Mutating a minibinder against a Bacillota phosphoesterase

The target was a phosphoesterase from Bacillota, possibly a single domain of it: MKKILIFSDTHGDINRCLDIIEKADSVSAIFHAGDYTGDAEDLESIYPNIPIYYVKGNNDYFSKAPSHMLVTIDGVKIFITHGHEQNVKYEYEFMTLRKAAEKYDPDLIIFGHTHIPYTDYKGKATLLNPGSIRYTGTYAEAEIENGKLKTKIIEV

The starting minibinder, and first baseline, was: MSRVKNIPLKLSDFLELLDAGKLKEVAREGDDVVYRHKETKNWYLYDEGDKERDLIHVYVILN

Predicted structure:
């Protein structure tokens, strides 16, 4: 079983992320959906032995991080992007985001930007926004075992 | 929380909630404001800069 922590829109609030990581029994990877990539880079410096995958948000203009990533963990394909380029604040069904991700045939689509936690299972892929640890007080966990994915959003 | 729906709400209904003091502002980025309902705990995403919009986003928590 692999435990994955998912953060987004931390906007400089790394301390809650640190508390969560330290209290977790075991963390196989961390995902950060942007705003700010500097927060993800700080986590990377503190936890050099945990893989941290991160993408640039709308406020990360000068970051060298990619606009999206595809990461496979134990057969589960994870697509992550911030969502600002996919109009996630303006769409109810997130069709632009789903279309951007569909060529990769993902099992999980992670986005951010709205600051609002969200999960749906309408398509093949789970669609997940962890929300903002700073503003909505939320993050997400994923558990992966034998190609099976479980997610939950946690309010701190 | 395992499931949330993102659905439209009439702007007039949203403004009634706001005028009644039912919503707390929790995030703001430019013209985009996130509110949380004090009782239901649903989230509302409102664009203060879009005067032409009849509908706003309500994120409804399904228990």
């Amino acid at each position: 079983m692999k435990k994955i922590l998912i953060f987004s829109d931390t906007h400089g609030d790394i301390n809650r992320c640190l508390d969560i990581i330290e209290k977790a029994d075991s963390v196989s990877a961390i995902f950060h959906a942007g705003d700010y990539t500097g927060d993800a880079e700080d986590l990377e410096s503190i936890y050099p032995n945990i893989p941290i995958y991160y993408v640039k948000g709308n406020n990360d203009y000068f970051s060298k991080a990619p606009s999206h990533m595809l990461v496979t963990i134990d057969g589960v394909k994870i697509f992550i992007t911030h969502g600002h380029e996919q109009n996630v604040k303006y769409e109810y069904e997130f069709m632009t985001l789903r279309k951007a991700a569909e060529k990769y045939d993902p099992d999980l689509i992670i986005f951010g930007h709205t600051h609002i936690p969200y999960t749906d299972y309408k398509g093949k892929a789970t669609l997940l926004n962890p929300g903002s640890i700073r503003y909505t007080g939320t993050y997400a966990e994923a558990e992966i075992e034998n190609g099976k994915l479980k997610t939950k959003i946690i309010e701190v | 929380m395992s499931r949330v729906k993102n659905i439209p709400l009439k702007l007039s209904d949203f403004l009634e909630l706001l005028d009644a003091g039912k919503l707390k502002e929790v995030a703001r980025e430019g013209d985009d404001v996130v509110y949380r309902h004090k009782e239901t705990k649903n989230w509302y995403l409102y664009d203060e800069g879009d005067k032409e919009r009849d509908l706003i986003h309500v994120y409804v928590i399904l228990n």

Every structure and binding outcome here was predicted, with no experimental measurements behind it.

Trial 1. The binder received V26K, E29G and L45D. V26 had grazed target Y135, L45 had rested against target K89, and E29 had hydrogen-bonded to target N58 and N59 and formed a salt bridge with K89. Predicted binding verdict: greatly worsened. The variant could not be placed reliably on the target. Stripping away the glutamate's polar contacts while putting a charge in place of leucine probably disrupted the patch around target K89.

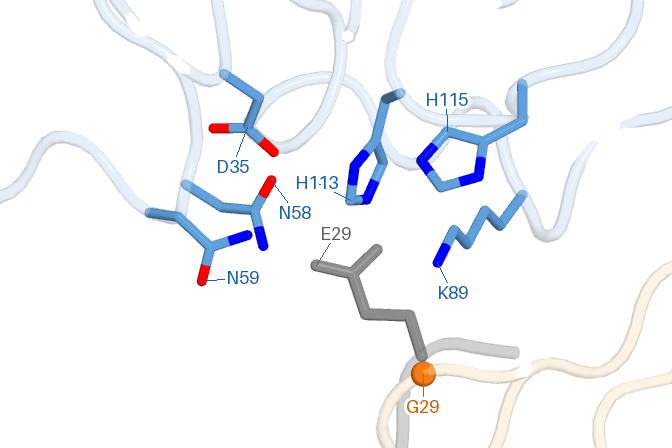
E29G laid onto the earlier design's pose near target N58, N59 and K89, with the old side chain gray, the new one orange and target residues blue. In every panel, a dashed line is a polar contact in that particular model; a bond that most other predictions lack is treated as absent in the text.

Trial 2. K5W was paired with E29R. Binder K5 had only brushed target Y118, while E29 had engaged target N58, N59 and K89, close to the like-charged D35. The variant lost much of its predicted affinity, and no dependable binding mode emerged. Arginine might have suited target D35, but it would also have faced the positive K89, a plausible source of trouble.

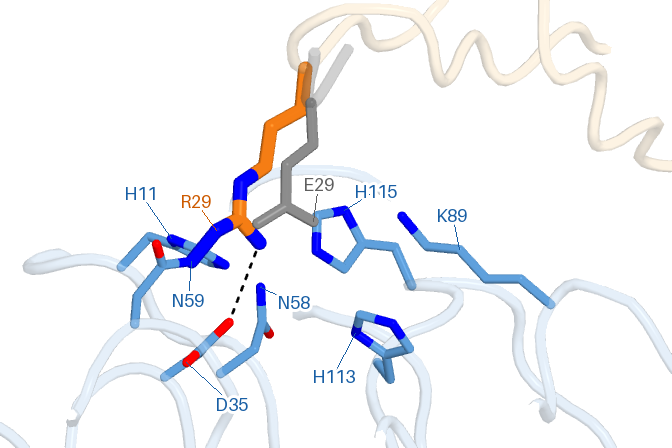
E29R beside target D35, N58, N59 and K89.

Trial 3. The mutations were N6F and L55R. Binder N6 had hydrogen-bonded to the backbone of target E91 and Y92, and L55 had lightly touched Y92. Were the binder to take on both, the expected result would be a large loss of binding. Its placement became uncertain. A phenyl ring cannot reproduce an amide's hydrogen bonds, which may have contributed.

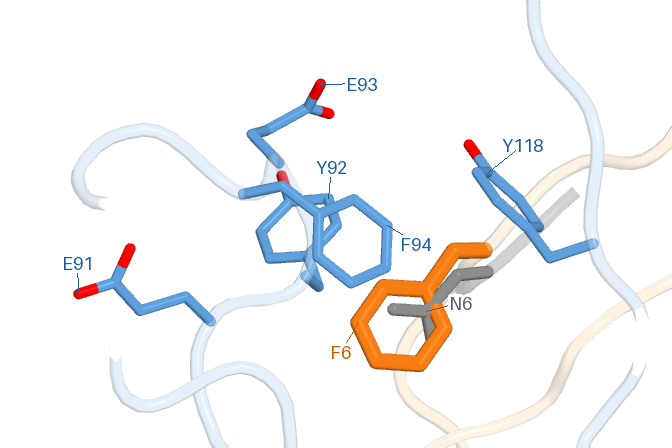
N6F beside target E91, Y92, F94 and Y118.

Trial 4. K5Y and E29S changed the binder lysine at the edge of target Y118 and the glutamate bonded to target N58, N59 and K89. According to the prediction, they made the binder far worse at holding the target. No trustworthy complex resulted. Serine, though polar, was probably too short to replace glutamate and offered no charge for the salt bridge.

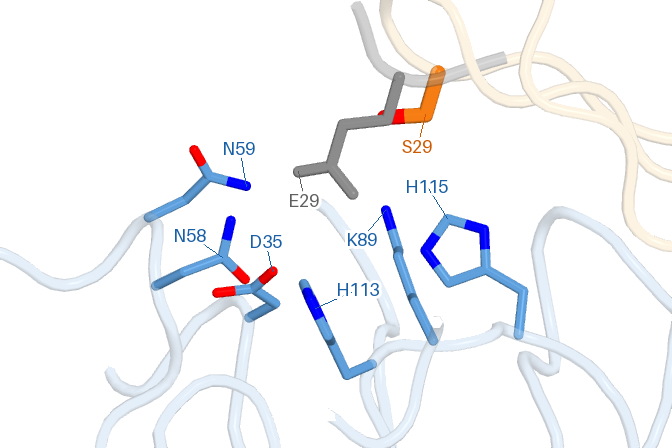
E29S beside target D35, N58, N59 and K89.

Trial 5. M1L came with A27S. Binder M1 had lain against target P117 and I153, sharing a backbone hydrogen bond with I153, and A27 had contacted target Y135. The computed call: better. S27 kept the Y135 contact and added a hydrogen bond to target H115, while L1 had no lasting contact. The small added hydroxyl seemed the likelier benefit, though neither mutation was tested alone. Both entered the baseline.

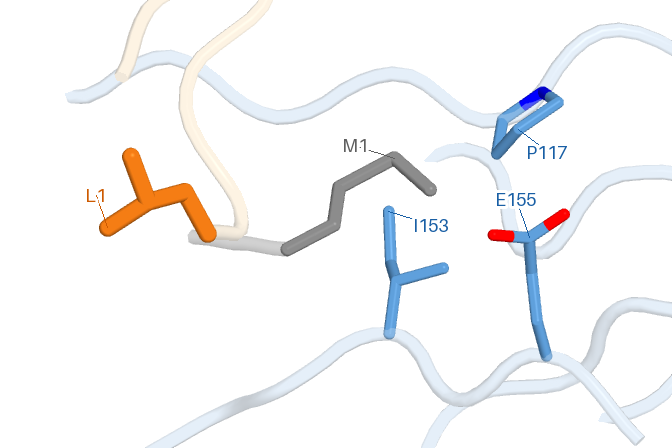
M1L beside target P117, I153 and E155.

Trial 6. Next came V4L and Y59I. Binder V4 had sat against target Y118, and Y59 had spanned target F94, I116 and Y118. Predicted binding verdict: worsened. L4 still met Y118, but I59 no longer reached F94. Hydrogen bonds from binder N6 to target E91 and from binder H57 to target K89 disappeared, although binder L1 and D47 gained ones to target I153 and Y90, respectively. Isoleucine may have covered this broad hydrophobic patch less well than tyrosine.

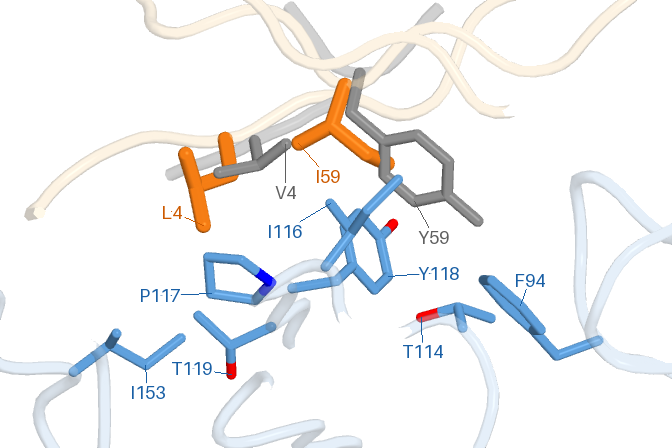
Y59I and V4L beside target F94, I116, P117 and Y118.

Trial 7. D32E, V34Y and Y59K were combined. Binder D32 had formed a salt bridge with target K89, while V34 and Y59 had both leaned on target I116. The variant suffered a large drop in predicted affinity and had no reliable docked position. A bulky ring and a new charge around a hydrophobic target residue were both plausible causes.

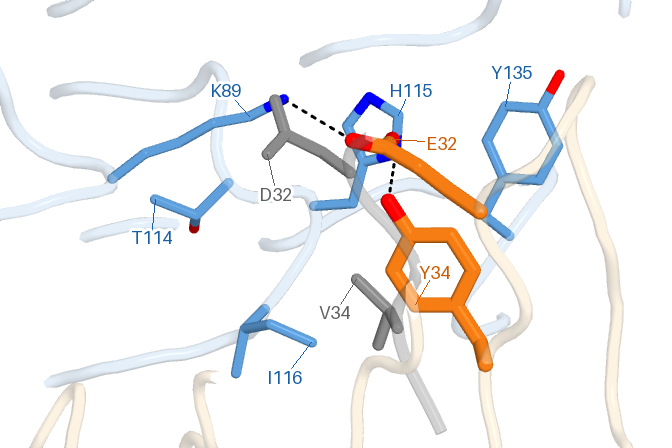
V34Y and D32E beside target K89, H115 and I116.

Trial 8. N6W and P8W altered the binder's first strand. Both old residues had contacted target Y92, with N6 also bonding to the backbone there and at E91. Were the binder to adopt the pair, the modelled result would be a severe loss of binding. W6 rested on Y92 without those hydrogen bonds, W8 hardly reached it, and binder I56 lost its backbone bond to it. Extra aromatic surface apparently could not replace well-placed polar contacts.

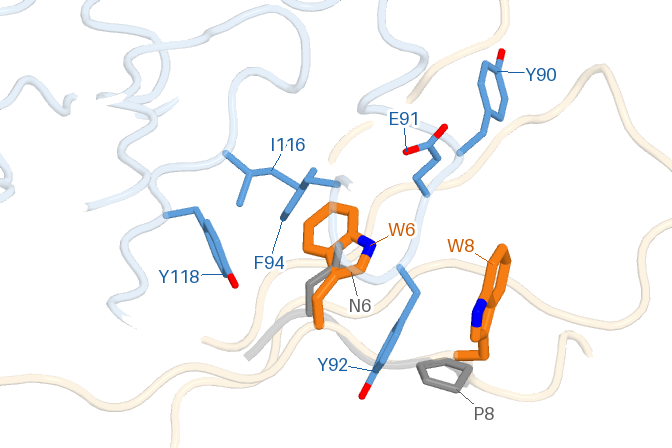
N6W and P8W beside target E91, Y92 and F94.

Trial 9. The binder took V4I and D47N. V4 had contacted target Y118, and D47 had skimmed target Y90. According to the prediction, the pair made the binder better at holding the target. I4 reached target P117 as well as Y118, and binder L1 gained a backbone hydrogen bond with target I153. N47 stayed peripheral. Isoleucine may have filled more space while keeping valine's strand-friendly branching, though removing the charge at 47 could also have helped. Both mutations were carried forward.

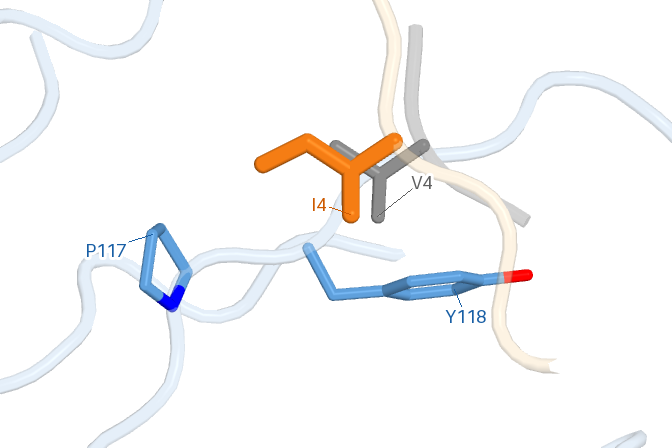
V4I beside target P117 and Y118.

Trial 10. This trial made P8V, S27H and N47V. Binder P8 had met target Y92, S27 had bonded to target H115, and N47 had grazed target Y90. The computed call: much worse. V8 kept its contact and V47 settled against target K89 and Y90, but H27 made no bond to H115, and binder N6 lost its bond to target E91. The added nonpolar contact probably failed to compensate for those losses.

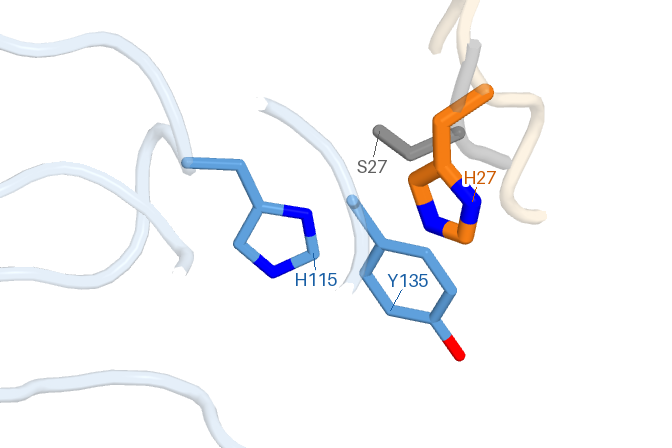
S27H beside target H115 and Y135.

Trial 11. S27A accompanied H57R. Binder S27 had bonded to target H115, while H57 had bonded to the backbone of target K89 and nestled against Y90, E91 and Y92. Predicted binding verdict: sharply worsened. A27 retained only target Y135 and R57 only Y92. Binder N6 and I56 also lost hydrogen bonds to target E91 and Y92, respectively. Long, flexible arginine seemed a poor substitute for a compact ring in this loop, although the missing serine hydroxyl may have mattered too.

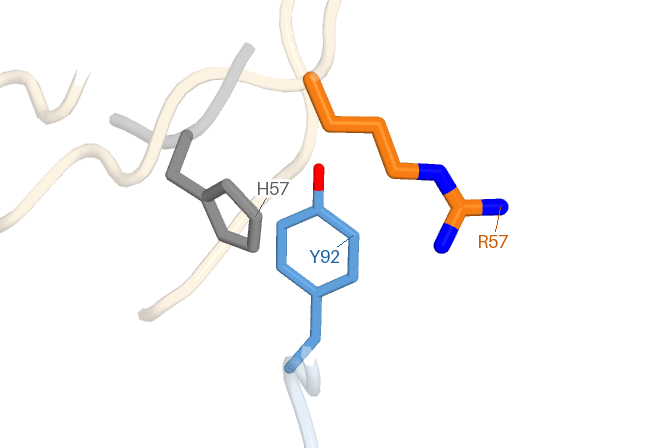
H57R beside target Y92, with the old binder laid onto the new pose.

Trial 12. V26Y and V34I enlarged two binder valines, the first marginally in touch with target Y135 and the second seated on target I116. The variant lost a great deal of predicted affinity. Y26 only brushed target Y135 and T136, I34 added contact with target H115, and binder L1 lost its backbone bond to target I153. These modest changes did not explain so large a drop.

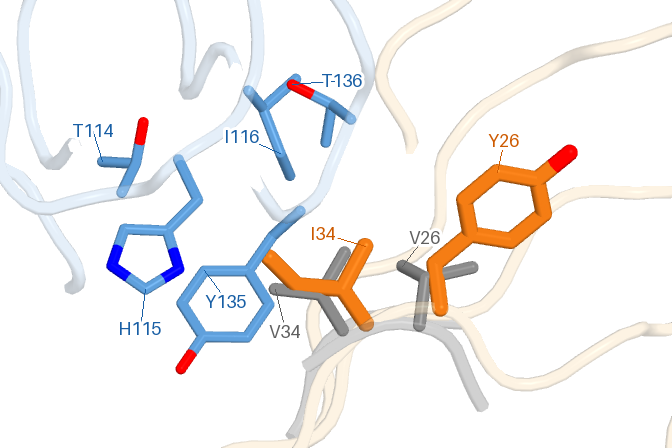
V34I and V26Y beside target H115, I116, Y135 and T136.

Trial 13. The mutations were D32E, V34I and R36Q. Binder D32 and R36 had formed salt bridges with target K89 and E155, respectively, and V34 had contacted target I116. Were the binder to carry all three, much weaker binding would be expected. E32 kept its bridge and I34 again reached target H115, but Q36 lost touch with the target, and binder E29 lost its links to target N59 and K89. The thinner polar network was one likely cause, and V34I, shared with trial 12, was another suspect.

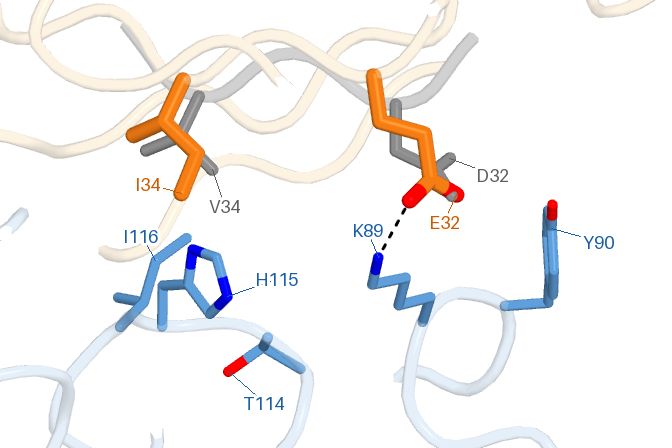
V34I and D32E beside target K89, H115 and I116.

Trial 14. E29I, R36K and H57R went in together. Binder E29 had engaged target N58, N59 and K89, R36 had paired with target E155, and H57 had fitted the target's K89 to Y92 loop. According to the prediction, the binder became far worse at holding the target. No credible arrangement of the complex remained, perhaps because separate polar anchors had been disturbed at once.

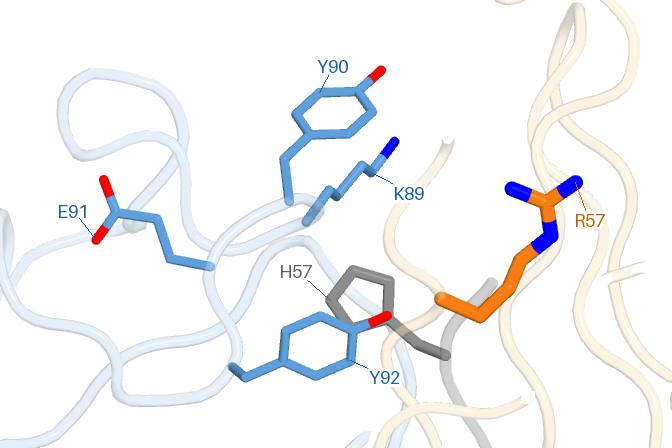
H57R beside target K89, Y90, E91 and Y92.

Trial 15. P8M was combined with Y59F. Binder P8 had lain against target Y92, and Y59 against target I116 and Y118. The computed call: much worse. Both replacements kept those partners, but hydrogen bonds from binder N6, I56 and H57 to target E91, Y92 and K89, respectively, vanished, while others formed to target Y90 and Y92. Losing proline's rigidity or tyrosine's hydroxyl may have shifted the binder along this loop.

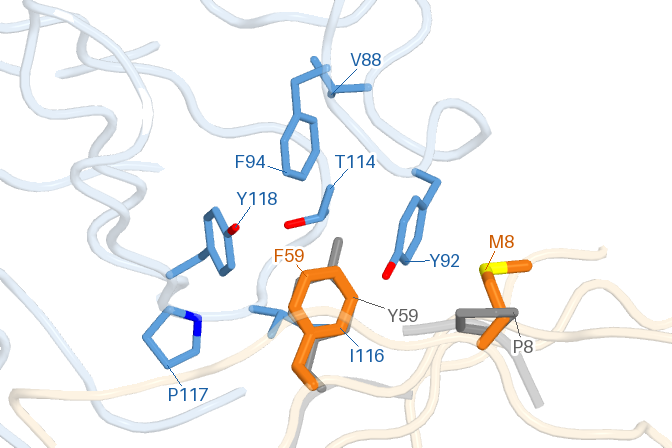
Y59F and P8M beside target Y92, F94, I116 and Y118.

Trial 16. The binder received S2G, W43F and V58K. S2 had grazed target T119, W43 had covered target I116, P117 and T136, and V58 had made no persistent contact. Predicted binding verdict: improved. F43 kept the tryptophan's partners, and neither G2 nor K58 engaged the target consistently. The smaller ring may have fitted more comfortably, but the contacts gave no clear explanation. All three joined the baseline.

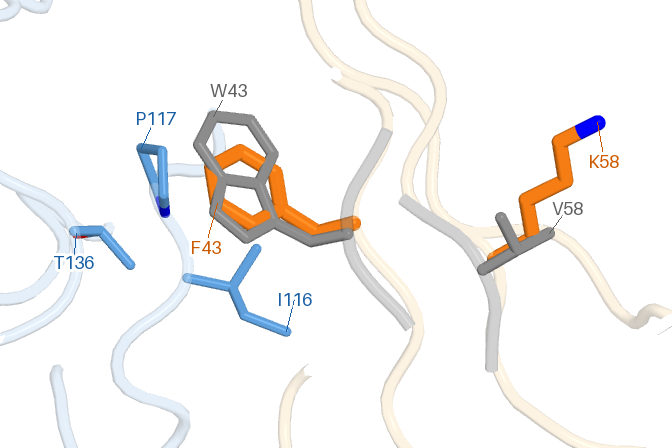
W43F and V58K, shown with target I116, P117 and T136.

Trial 17. S27T was paired with E29G. Binder S27 had contacted target H115 and Y135, and E29 had bonded to target N58, N59 and K89. The variant lost predicted affinity. T27 preserved serine's contacts, including the hydrogen bond, whereas G29 scarcely reached K89, making the missing glutamate the likelier cause. The loss was milder than in trial 1, so E29G did not invariably undo the modelled complex.

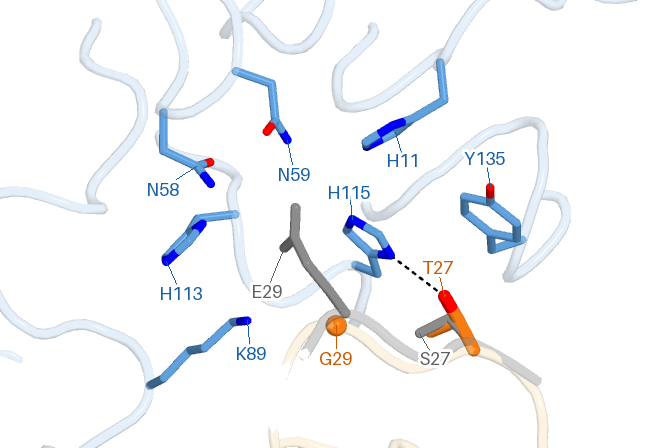
E29G and S27T beside target N58, N59, K89, H115 and Y135.

Trial 18. N6M and H57V replaced binder side chains that had hydrogen-bonded to the target backbone, N6 at E91 and Y92 and H57 at K89. Were the binder to take on both, the predicted result would be a large loss of binding. M6 lay against target Y92, F94 and Y118, V57 met only Y92, and binder I56 lost its bond to Y92. New hydrogen bonds from binder D32 and N47 to target Y90 apparently could not make up for releasing the loop's backbone.

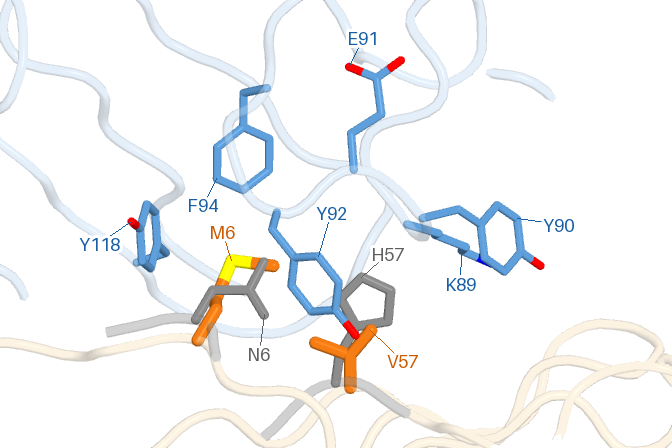
N6M and H57V beside target K89, E91, Y92, F94 and Y118.

The best design overall was the baseline from trial 16, carrying M1L, S2G, V4I, A27S, W43F, D47N and V58K. It was predicted to bind far better than the starting design, with a confidently modelled interface.

Its sequence was: LGRIKNIPLKLSDFLELLDAGKLKEVSREGDDVVYRHKETKNFYLYNEGDKERDLIHKYVILN

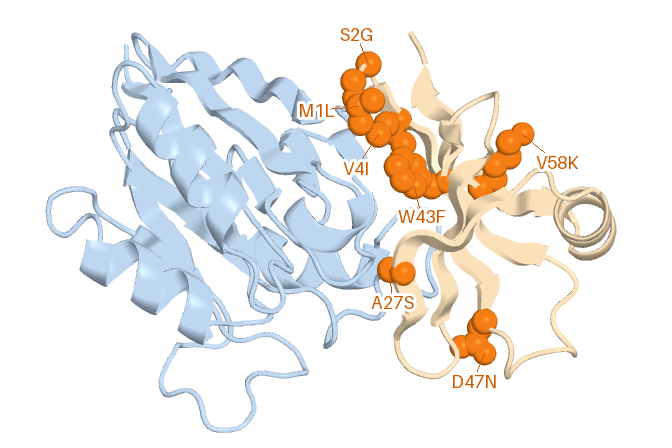
The whole final complex, with the target pale blue, the binder pale orange and side chains that differ from the start as orange spheres.

The predictions favored a binder that met the target's K89 to Y92 loop with compact polar side chains. Binder N6 and H57 bonded to its backbone, supported by P8, L45 and the backbone of I56. Nearby, acidic binder residues E29 and D32 paired with target K89, with E29 also reaching target N58 and N59. Elsewhere, basic binder R36 paired with target E155, and a small hydroxyl at binder position 27 suited target H115.

Over the target's I116 to Y118 stretch, the predictions favored closely sized hydrophobic residues on the binder: isoleucine at 4, valine at 34, phenylalanine at 43 and tyrosine at 59. They argued against trading polar anchors for nonpolar bulk, putting charges at 45 or 59, or enlarging 34. Every trial that replaced binder N6, P8, E29, V34, H57 or Y59 lowered predicted binding, even with conservative substitutions, although each mutation came with others and its individual cost remained an inference.